# Mutating a minibinder against Sperm-associated antigen 6

The target was Sperm-associated antigen 6.

Target sequence: MAKKAFKSILQKCTYLPALEQFLYEAPSNVLKHVIYQFSKVLPHDSKARRSFVTSGGLKKVQEVKAEPGSDLQKYINTINACYPEEIVRYYSPGYSEALLERIEYHQSA

Starting minibinder: SEIEDYFNLLARVFKAEKKGDKALVKKLEPKADKALLKAVSEMEKFMSGKEAKKFRKQVKEAIKKGPISAKADLFFAGLQKIIDRAMNQ

Backbone model:
Amino acid sequence: MAKKAFKSILQKCTYLPALEQFLYEAPSNVLKHVIYQFSKVLPHDSKARRSFVTSGGLKKVQEVKAEPGSDLQKYINTINACYPEEIVRYYSPGYSEALLERIEYHQSA
Amino acid sequence: SEIEDYFNLLARVFKAEKKGDKALVKKLEPKADKALLKAVSEMEKFMSGKEAKKFRKQVKEAIKKGPISAKADLFFAGLQKIIDRAMNQ
């Protein structure tokens, strides 16, 4: 019963694209719920993991502000753990600035 | 799906709220409430009859009294319980 209900909900996960909209505009309580939902789906669904990157969802997750040690931070950590560190870093705020710093250092030689 | 329809309408309400378009919010919120009740009916298929009755009552009360974010919170809390049960048991 429980696994069948979960599989039925996941097979009807046509709502995942609609859910992603809240990453862009939602009150904080809804945003937390949305990130929780993705933290439960992404570890178990490789197609969803790929889609989440190409849709821009992973980038939006890097932009979310969470208190250290909060449940929200825990859910974000779970999402990030689904991806190689270099992918997460690529979408992190300040990445392009760090690259520009490397260019200046390289040229000074 | 009814859940997808609710989320699409809810997202439109949040966007209108961010823009400060109060007239659009007033127009959209009743539509989102109607979609919410349809989405609740879809979720009830994954609940016991007793649990479903309680959940629907809570949502109906929130429609009468609460802001859109509180209604959404109840819906997501219900969905979370269904998913947690499915993944853990």
């Amino acid at each position: 019963m429980a696994k069948k209900a979960f599989k039925s909900i996941l097979q009807k996960c046509t709502y995942l694209p609609a859910l992603e909209q809240f990453l862009y505009e939602a009150p904080s309580n809804v945003l937390k719920h949305v990130i929780y939902q993705f933290s439960k789906v992404l570890p178990h669904d490789s197609k969803a993991r790929r889609s989440f990157v190409t849709s821009g969802g992973l980038k939006k997750v890097q932009e979310v502000k969470a208190e250290p040690g909060s449940d929200l931070q825990k859910y974000i950590n779970t999402i990030n753990a689904c991806y190689p560190e270099e992918i997460v870093r690529y979408y992190s705020p300040g990445y392009s600035e760090a690259l520009l710093e490397r260019i200046e250092y390289h040229q000074s030689a | 799906s009814e859940i997808e329809d609710y989320f699409n309408l809810l997202a439109r309400v949040f966007k209108a709220e961010k823009k400060g378009d109060k007239a659009l919010v007033k127009k959209l919120e009743p539509k989102a409430d109607k979609a919410l009740l349809k989405a609740v009916s879809e979720m009830e298929k994954f609940m016991s009859g007793k649990e479903a009755k309680k959940f629907r009552k809570q949502v109906k009360e929130a429609i009468k009294k609460g802001p859109i974010s509180a209604k959404a919170d109840l819906f997501f809390a219900g969905l979370q319980k269904i998913i947690d049960r499915a993944m853990n048991q």

The structures and outcomes below all came from a computational model, so they are plausible predictions that no experiment has checked.

## Round 1: F46L and A86L

Mutating F46L and A86L together left computed binding about the same. On binder helix 2, leucine rested against target I9 just as F46 had. On helix 4, L86 packed against target F6, which alanine had only grazed. That extra hydrophobic contact brought no net benefit, and the starting design remained the incumbent.

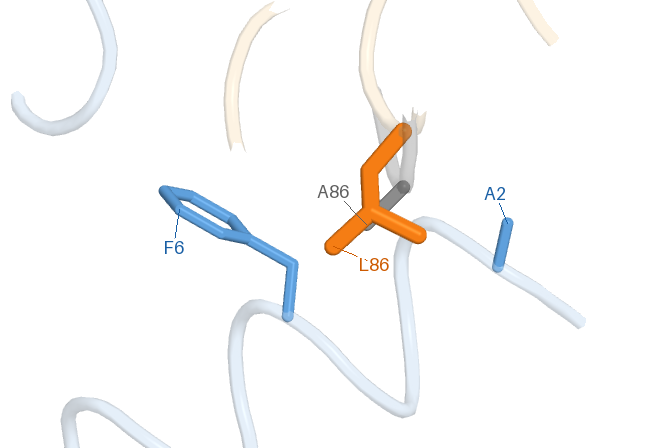
A86L near target A2 and F6, with the old side chain in gray, the new one in orange and target residues in blue. Each close-up shows one of several predicted models, with close polar atoms joined by dashes; a bond that most other predictions lack is treated as absent in the text.

## Round 2: F14V and A72G

The pair F14V and A72G was predicted to destabilize the complex severely. F14, on binder helix 1, had covered target F22, A26, P27 and V30, while A72 on helix 4 had only brushed V30. The model could not place the mutant with confidence. Valine may be too short to span that hydrophobic patch, but glycine can also loosen a helix, so neither mutation could be blamed alone. Both were dropped.

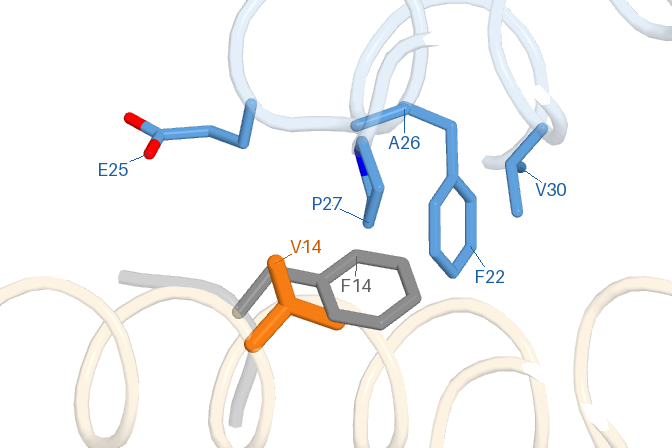
F14V with target F22, E25, A26, P27 and V30.

## Round 3: F7M

With F7M, computed binding went up. Methionine on binder helix 1 touched the same target residues as phenylalanine had: Y15, A18, L19 and F22. Nearby, binder E4 gained a hydrogen bond to the backbone of target Y15, and binder F46 and L79 picked up target F6. Packing was lost between binder I3 and target Y15, binder F76 and target L19, and binder L79 and target Q37.

A flexible hydrophobic chain may have fitted this patch better than a rigid ring, letting the helices settle differently. The F7M design became the incumbent.

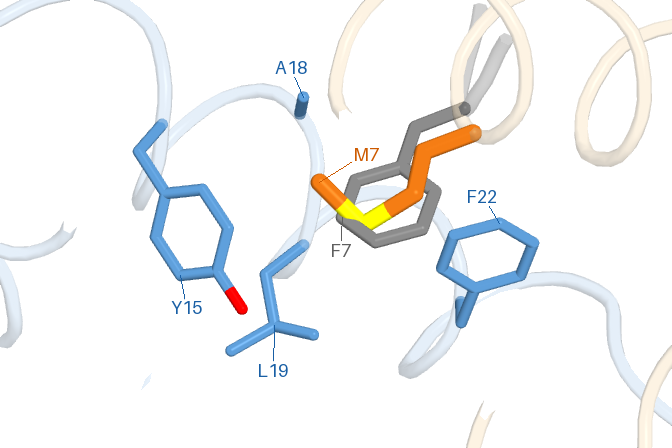
F7M among target Y15, A18, L19 and F22.

## Round 4: F14Y

F14Y was expected to have little effect on affinity. Tyrosine kept the phenylalanine's contacts with target F22, E25, A26, P27 and V30, suggesting that the site had room for a hydroxyl on the ring. Elsewhere, the backbone of binder A86 gained a hydrogen bond to target K7, while binder D73 lost its bond to target H33. The incumbent kept F14.

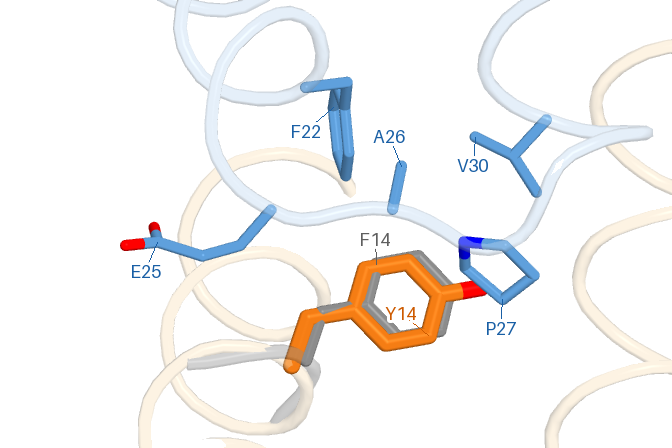
F14Y alongside target F22, E25, A26, P27 and V30.

## Round 5: F14R

Computed binding fell sharply with F14R. The phenylalanine's packing from target F22 to V30 gave way to a complex with no reliable binding arrangement. Arginine might seem a partner for target E25, but most of this patch is nonpolar and probably a poor home for a charge. Taken with the valine and tyrosine variants, the result pointed to a preference for an aromatic ring, and F14 stayed.

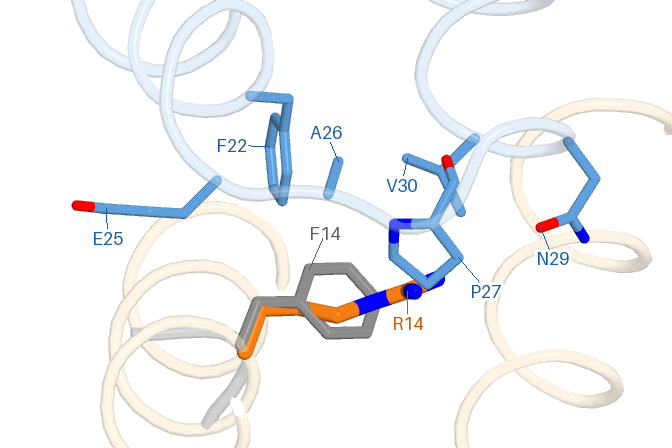
F14R, overlaid on the earlier design's pose, with target F22, E25, A26, P27, N29 and V30.

## Round 6: D84M and A86Q

Together, D84M and A86Q were expected to reduce affinity. On binder helix 4, D84 had hydrogen-bonded to target Y36, whereas methionine lay against target K40. Position 86 moved from packing on target K3 to packing on F6, and binder L79 lost its own contact with F6. Either the missing hydrogen bond or the rearrangement around F6 could have been responsible. Neither mutation was kept.

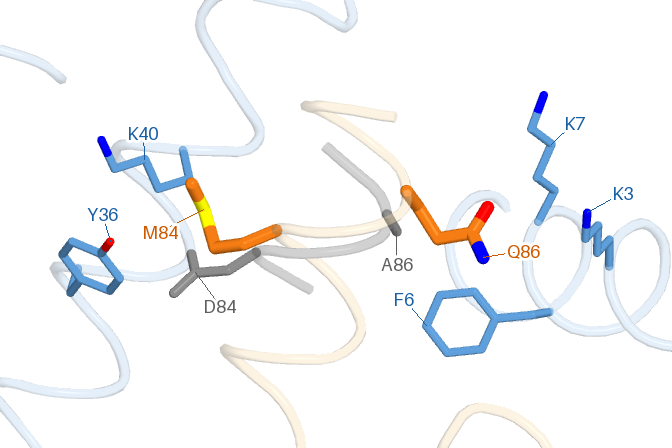
A86Q and D84M with target K3, F6, K7, Y36 and K40.

## Round 7: A77G and Q80D

A77G combined with Q80D was predicted to stabilize the complex. Both sit on binder helix 4, where position 77 made only glancing contact with target H33 before and after. Q80 had hydrogen-bonded to target H33 and packed against Y36. D80 kept those interactions, packed against H33 as well, and added a hydrogen bond to target Q37. Binder D84 also formed a salt bridge with target K40.

A short carboxylate seems well suited to accepting hydrogen bonds from the neighboring histidine and glutamine, although the glycine's share of the gain was unknown. Both mutations joined F7M in the new incumbent.

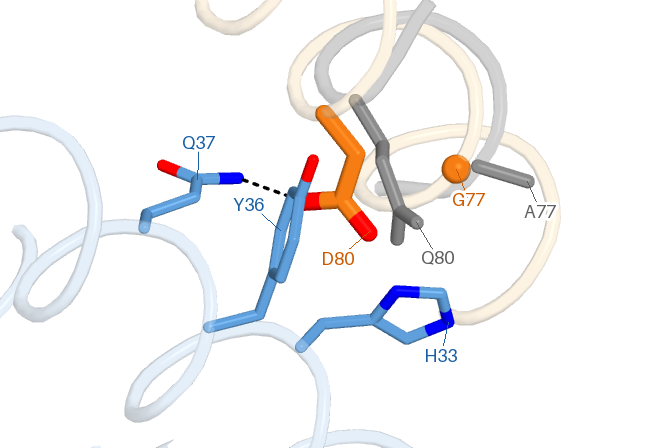
Q80D and A77G beside target H33, Y36 and Q37.

## Round 8: F76T

F76T sent computed binding down. From binder helix 4, F76 had reached target F22, V30, H33 and V34. Threonine packed only against H33, and although its backbone hydrogen-bonded to target Q37, binder S69 lost its backbone bond to target N29. The small polar side chain probably left a hydrophobic hollow unfilled, so F76 was retained.

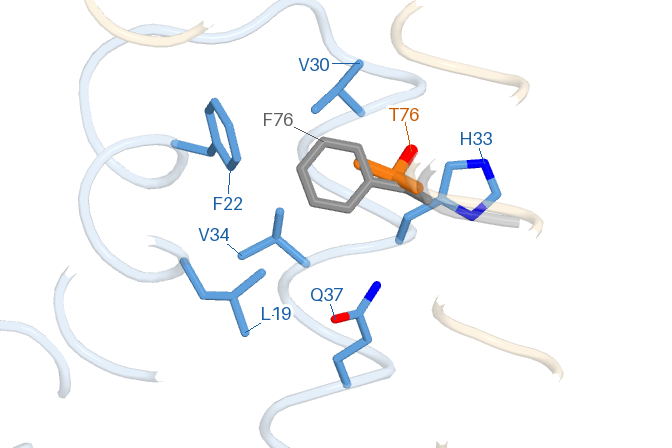
F76T with target L19, F22, V30, H33, V34 and Q37.

## Round 9: S1D and F76S

A large drop in affinity was expected from S1D with F76S. At the binder's N-terminus, serine had no steady target contact, and aspartate hardly reached target I9. S76 behaved like the threonine, keeping target H33 and making a backbone hydrogen bond to Q37 while giving up F22, V30 and V34. Binder K18 gained a hydrogen bond to the backbone of target Y24.

Losing the ring was the likelier cause, since serine fills even less space than threonine, but S1D may have contributed. The incumbent stood.

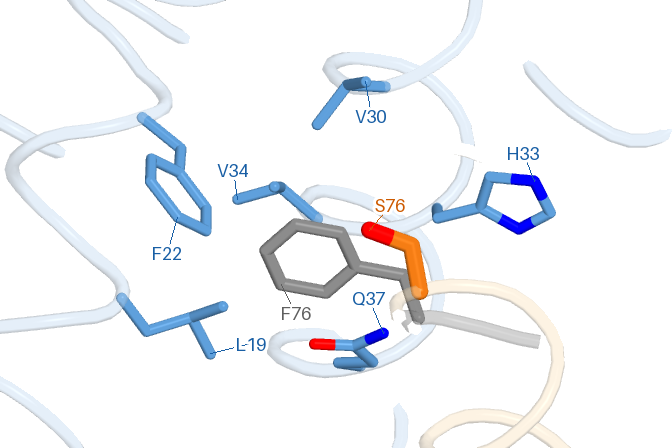
F76S with target L19, F22, V30, H33, V34 and Q37.

## Round 10: D73I

D73I was predicted to destabilize the complex. The aspartate on binder helix 4 had hydrogen-bonded to target H33, which an isoleucine side chain cannot do. I73 instead leaned on target N29, and binder S69 lost its backbone bond to that residue. New contacts from binder K18 to the backbone of target Y24 and from binder L79 to target Q37 evidently did not compensate. This polar spot appeared to favor a partner for H33, and D73 stayed.

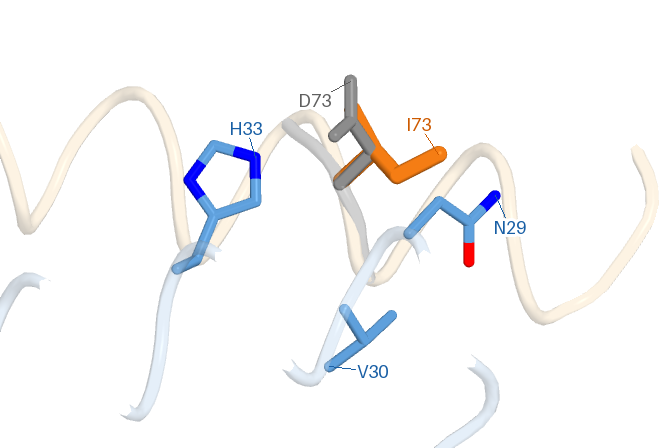
D73I near target N29, V30 and H33.

## Round 11: D84Y

Computed binding held steady with D84Y. Binder D84 had made a hydrogen bond to target Y36 and a salt bridge with K40, while tyrosine only skimmed both. The contacts did not explain why that loss cost so little, but it cast doubt on the missing hydrogen bond as the sole cause in round 6. The incumbent was unchanged.

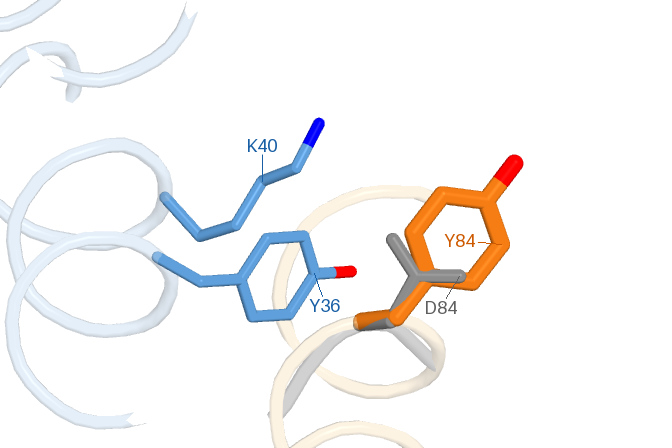
D84Y beside target Y36 and K40.

## Round 12: D73T and M87D

Combining D73T and M87D lowered computed binding. Binder T73 hydrogen-bonded to target N29 in place of H33, and binder S69 again lost its bond to N29. Near the end of helix 4, M87 had packed against target L10, K40 and H44. Aspartate kept only K40, with which it formed a salt bridge, while binder L79 gained packing on target Q37.

The new polar pairings apparently did not repay the lost H33 bond and methionine packing, though the two costs could not be separated. Both mutations were discarded.

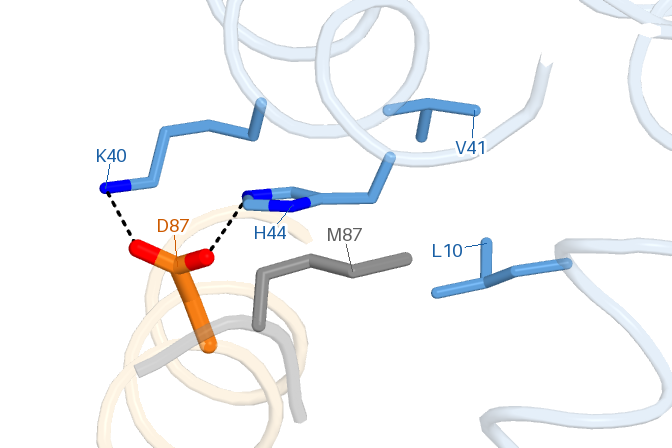
M87D with target L10, K40, V41 and H44.

## Round 13: A11G and K15M

A11G and K15M, both on binder helix 1, were predicted to leave the complex about as stable as before. Glycine lost most of alanine's contact with target Q21 and F22. Methionine lay against target E25 as lysine had, and binder K18 formed a salt bridge with E25. The changes may have been minor or may have offset each other. Neither was carried forward.

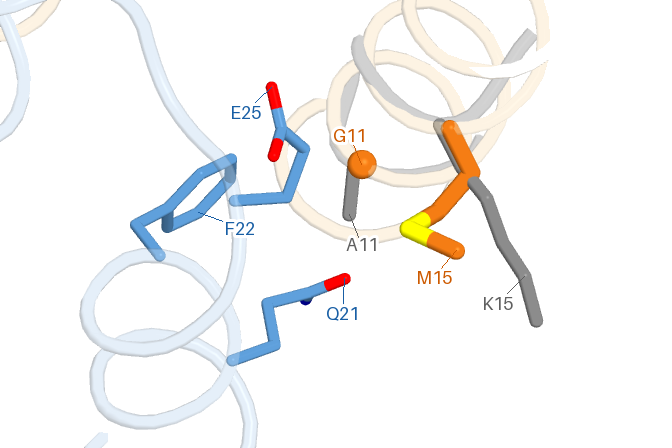
A11G and K15M with target Q21, F22 and E25.

## Round 14: D80S

D80S was expected to reduce affinity. Serine still hydrogen-bonded to target H33 and touched Y36, but it lacked aspartate's bond to Q37 and its packing on H33. Binder S69 also lost its bond to target N29, while binder M87 gained contact with target K7. The result supported the idea that position 80 does best when it links H33 and Q37, and D80 remained.

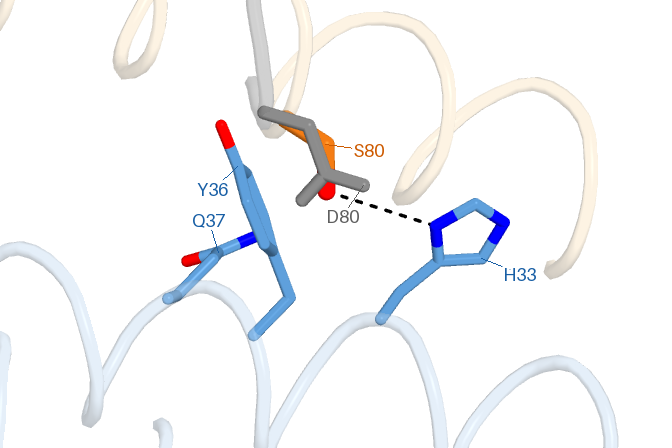
D80S beside target H33, Y36 and Q37.

## Round 15: E4Q and K15H

With E4Q and K15H, computed binding scarcely moved. Binder Q4 kept glutamate's hydrogen bond to target T14 and its packing on T14 and Y15, but lost the bond to the Y15 backbone. Binder H15 added a hydrogen bond to target E25 on top of lysine's packing. Binder K18 formed a salt bridge with E25, and binder M87 touched target K7. Neither original charge appeared essential, and the incumbent stayed in place.

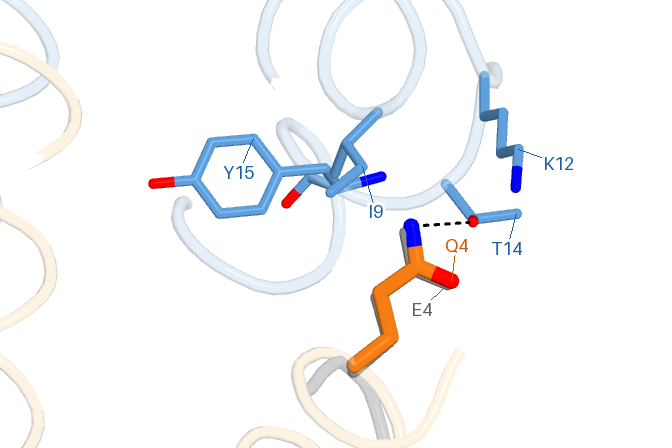
E4Q with target I9, K12, T14 and Y15.

## Round 16: F46Y

No real change in affinity was expected from F46Y. On binder helix 2, phenylalanine had packed against target A5, F6 and I9, and tyrosine kept A5 and F6. Along with the leucine of round 1, this suggested that the position accepts various bulky side chains. F46 was kept.

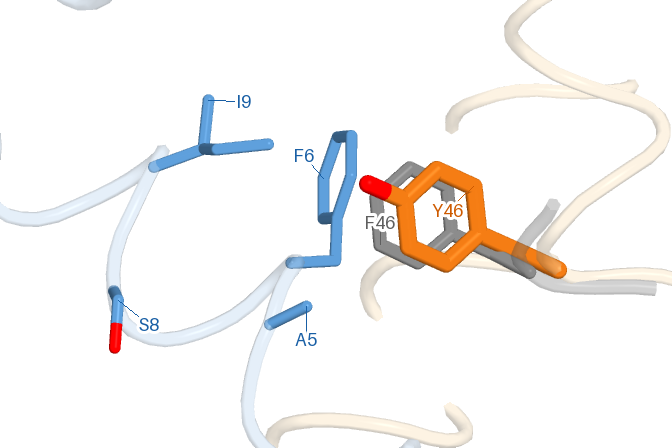
F46Y near target A5, F6, S8 and I9.

## Round 17: K15Y

K15Y was predicted neither to stabilize nor to destabilize the complex appreciably. Binder K15 had rested against target E25, which tyrosine only brushed. Methionine and histidine had also been tolerated here, so this contact probably contributed little. The incumbent kept its lysine.

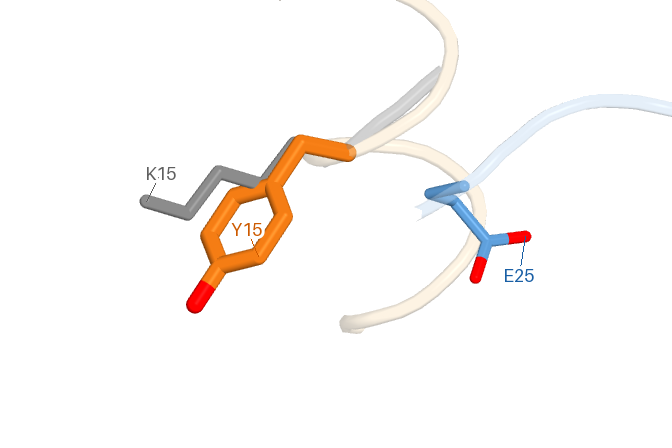
K15Y next to target E25.

## Round 18: I83F

Computed binding went down with I83F. On binder helix 4, isoleucine had packed against target F6, Y15 and Q37. Phenylalanine kept those partners and reached V41 too, while binder I3 regained contact with target Y15. The added contacts did not explain the decline, though a larger, rigid ring may have crowded a space that isoleucine already filled. I83 stayed.

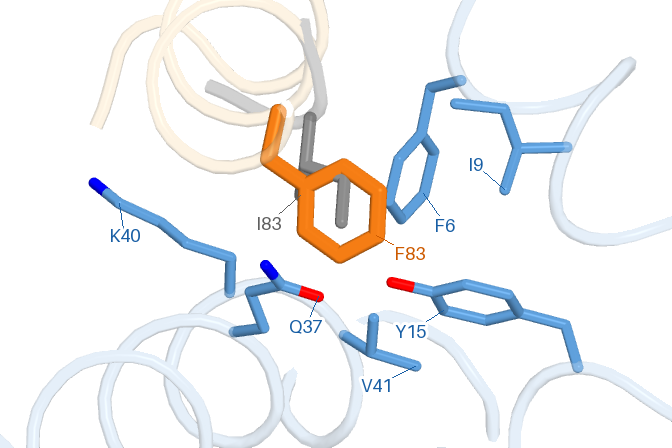
I83F among target F6, I9, Y15, Q37, K40 and V41.

## Round 19: L10V and A86S

L10V with A86S left the expected affinity essentially unchanged. On binder helix 1, the smaller valine still packed against target F22. Binder A86 had only grazed target K3 and F6, whereas serine hydrogen-bonded to the F6 backbone, and binder S69 gained packing on target P27. These additions gave no clear advantage, so the pair was not adopted.

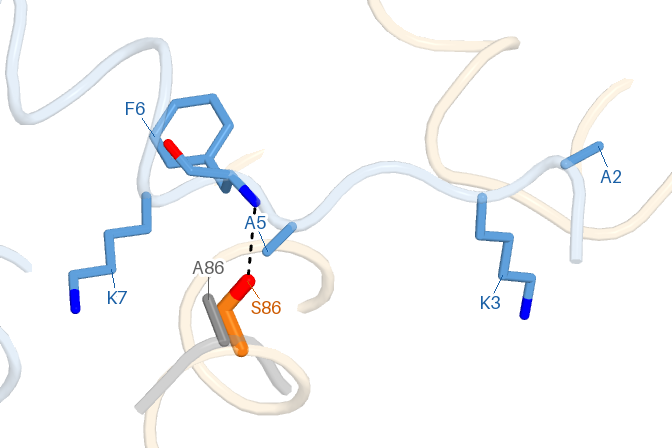
A86S with target A2, K3, A5, F6 and K7.

## The final design

The best design was the incumbent from round 7, carrying F7M, A77G and Q80D. It was predicted to bind better than the starting design, with a confidently modelled interface.

Final minibinder: SEIEDYMNLLARVFKAEKKGDKALVKKLEPKADKALLKAVSEMEKFMSGKEAKKFRKQVKEAIKKGPISAKADLFFGGLDKIIDRAMNQ

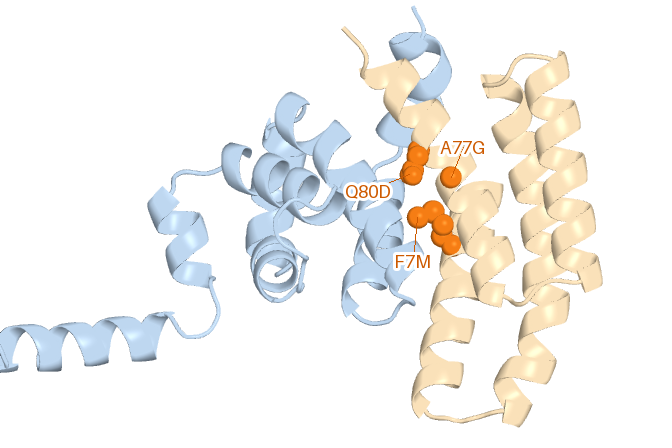
The final complex, with the target in pale blue, the binder in pale orange and the side chains that differ from the start as orange spheres.

## What this target wants from a binder

The predictions favored hydrophobic cover around target F22 and V30, supplied by binder helices 1 and 4. Binder position 14 did well with phenylalanine or tyrosine, and position 76 with phenylalanine. Bigger was not always better: methionine beat phenylalanine at position 7, against target Y15, A18, L19 and F22, and isoleucine beat it at position 83, against target F6, Y15 and Q37.

Beside that patch, the model favored aspartates at binder positions 73 and 80, both hydrogen-bonding to target H33, with D80 also reaching Q37. Methionine at binder position 87, against target L10, K40 and H44, looked worth keeping, although it was only changed as part of a pair. Binder positions 15 and 46 were permissive, and 4, 10, 11, 84 and 86 each tolerated at least one replacement.

The predictions argued against arginine and probably valine at binder position 14, small polar residues at 76, and swaps that break the link from 73 to target H33 or from 80 to target Q37. An extra hydrogen bond or salt bridge at the rim did not by itself signal better computed binding.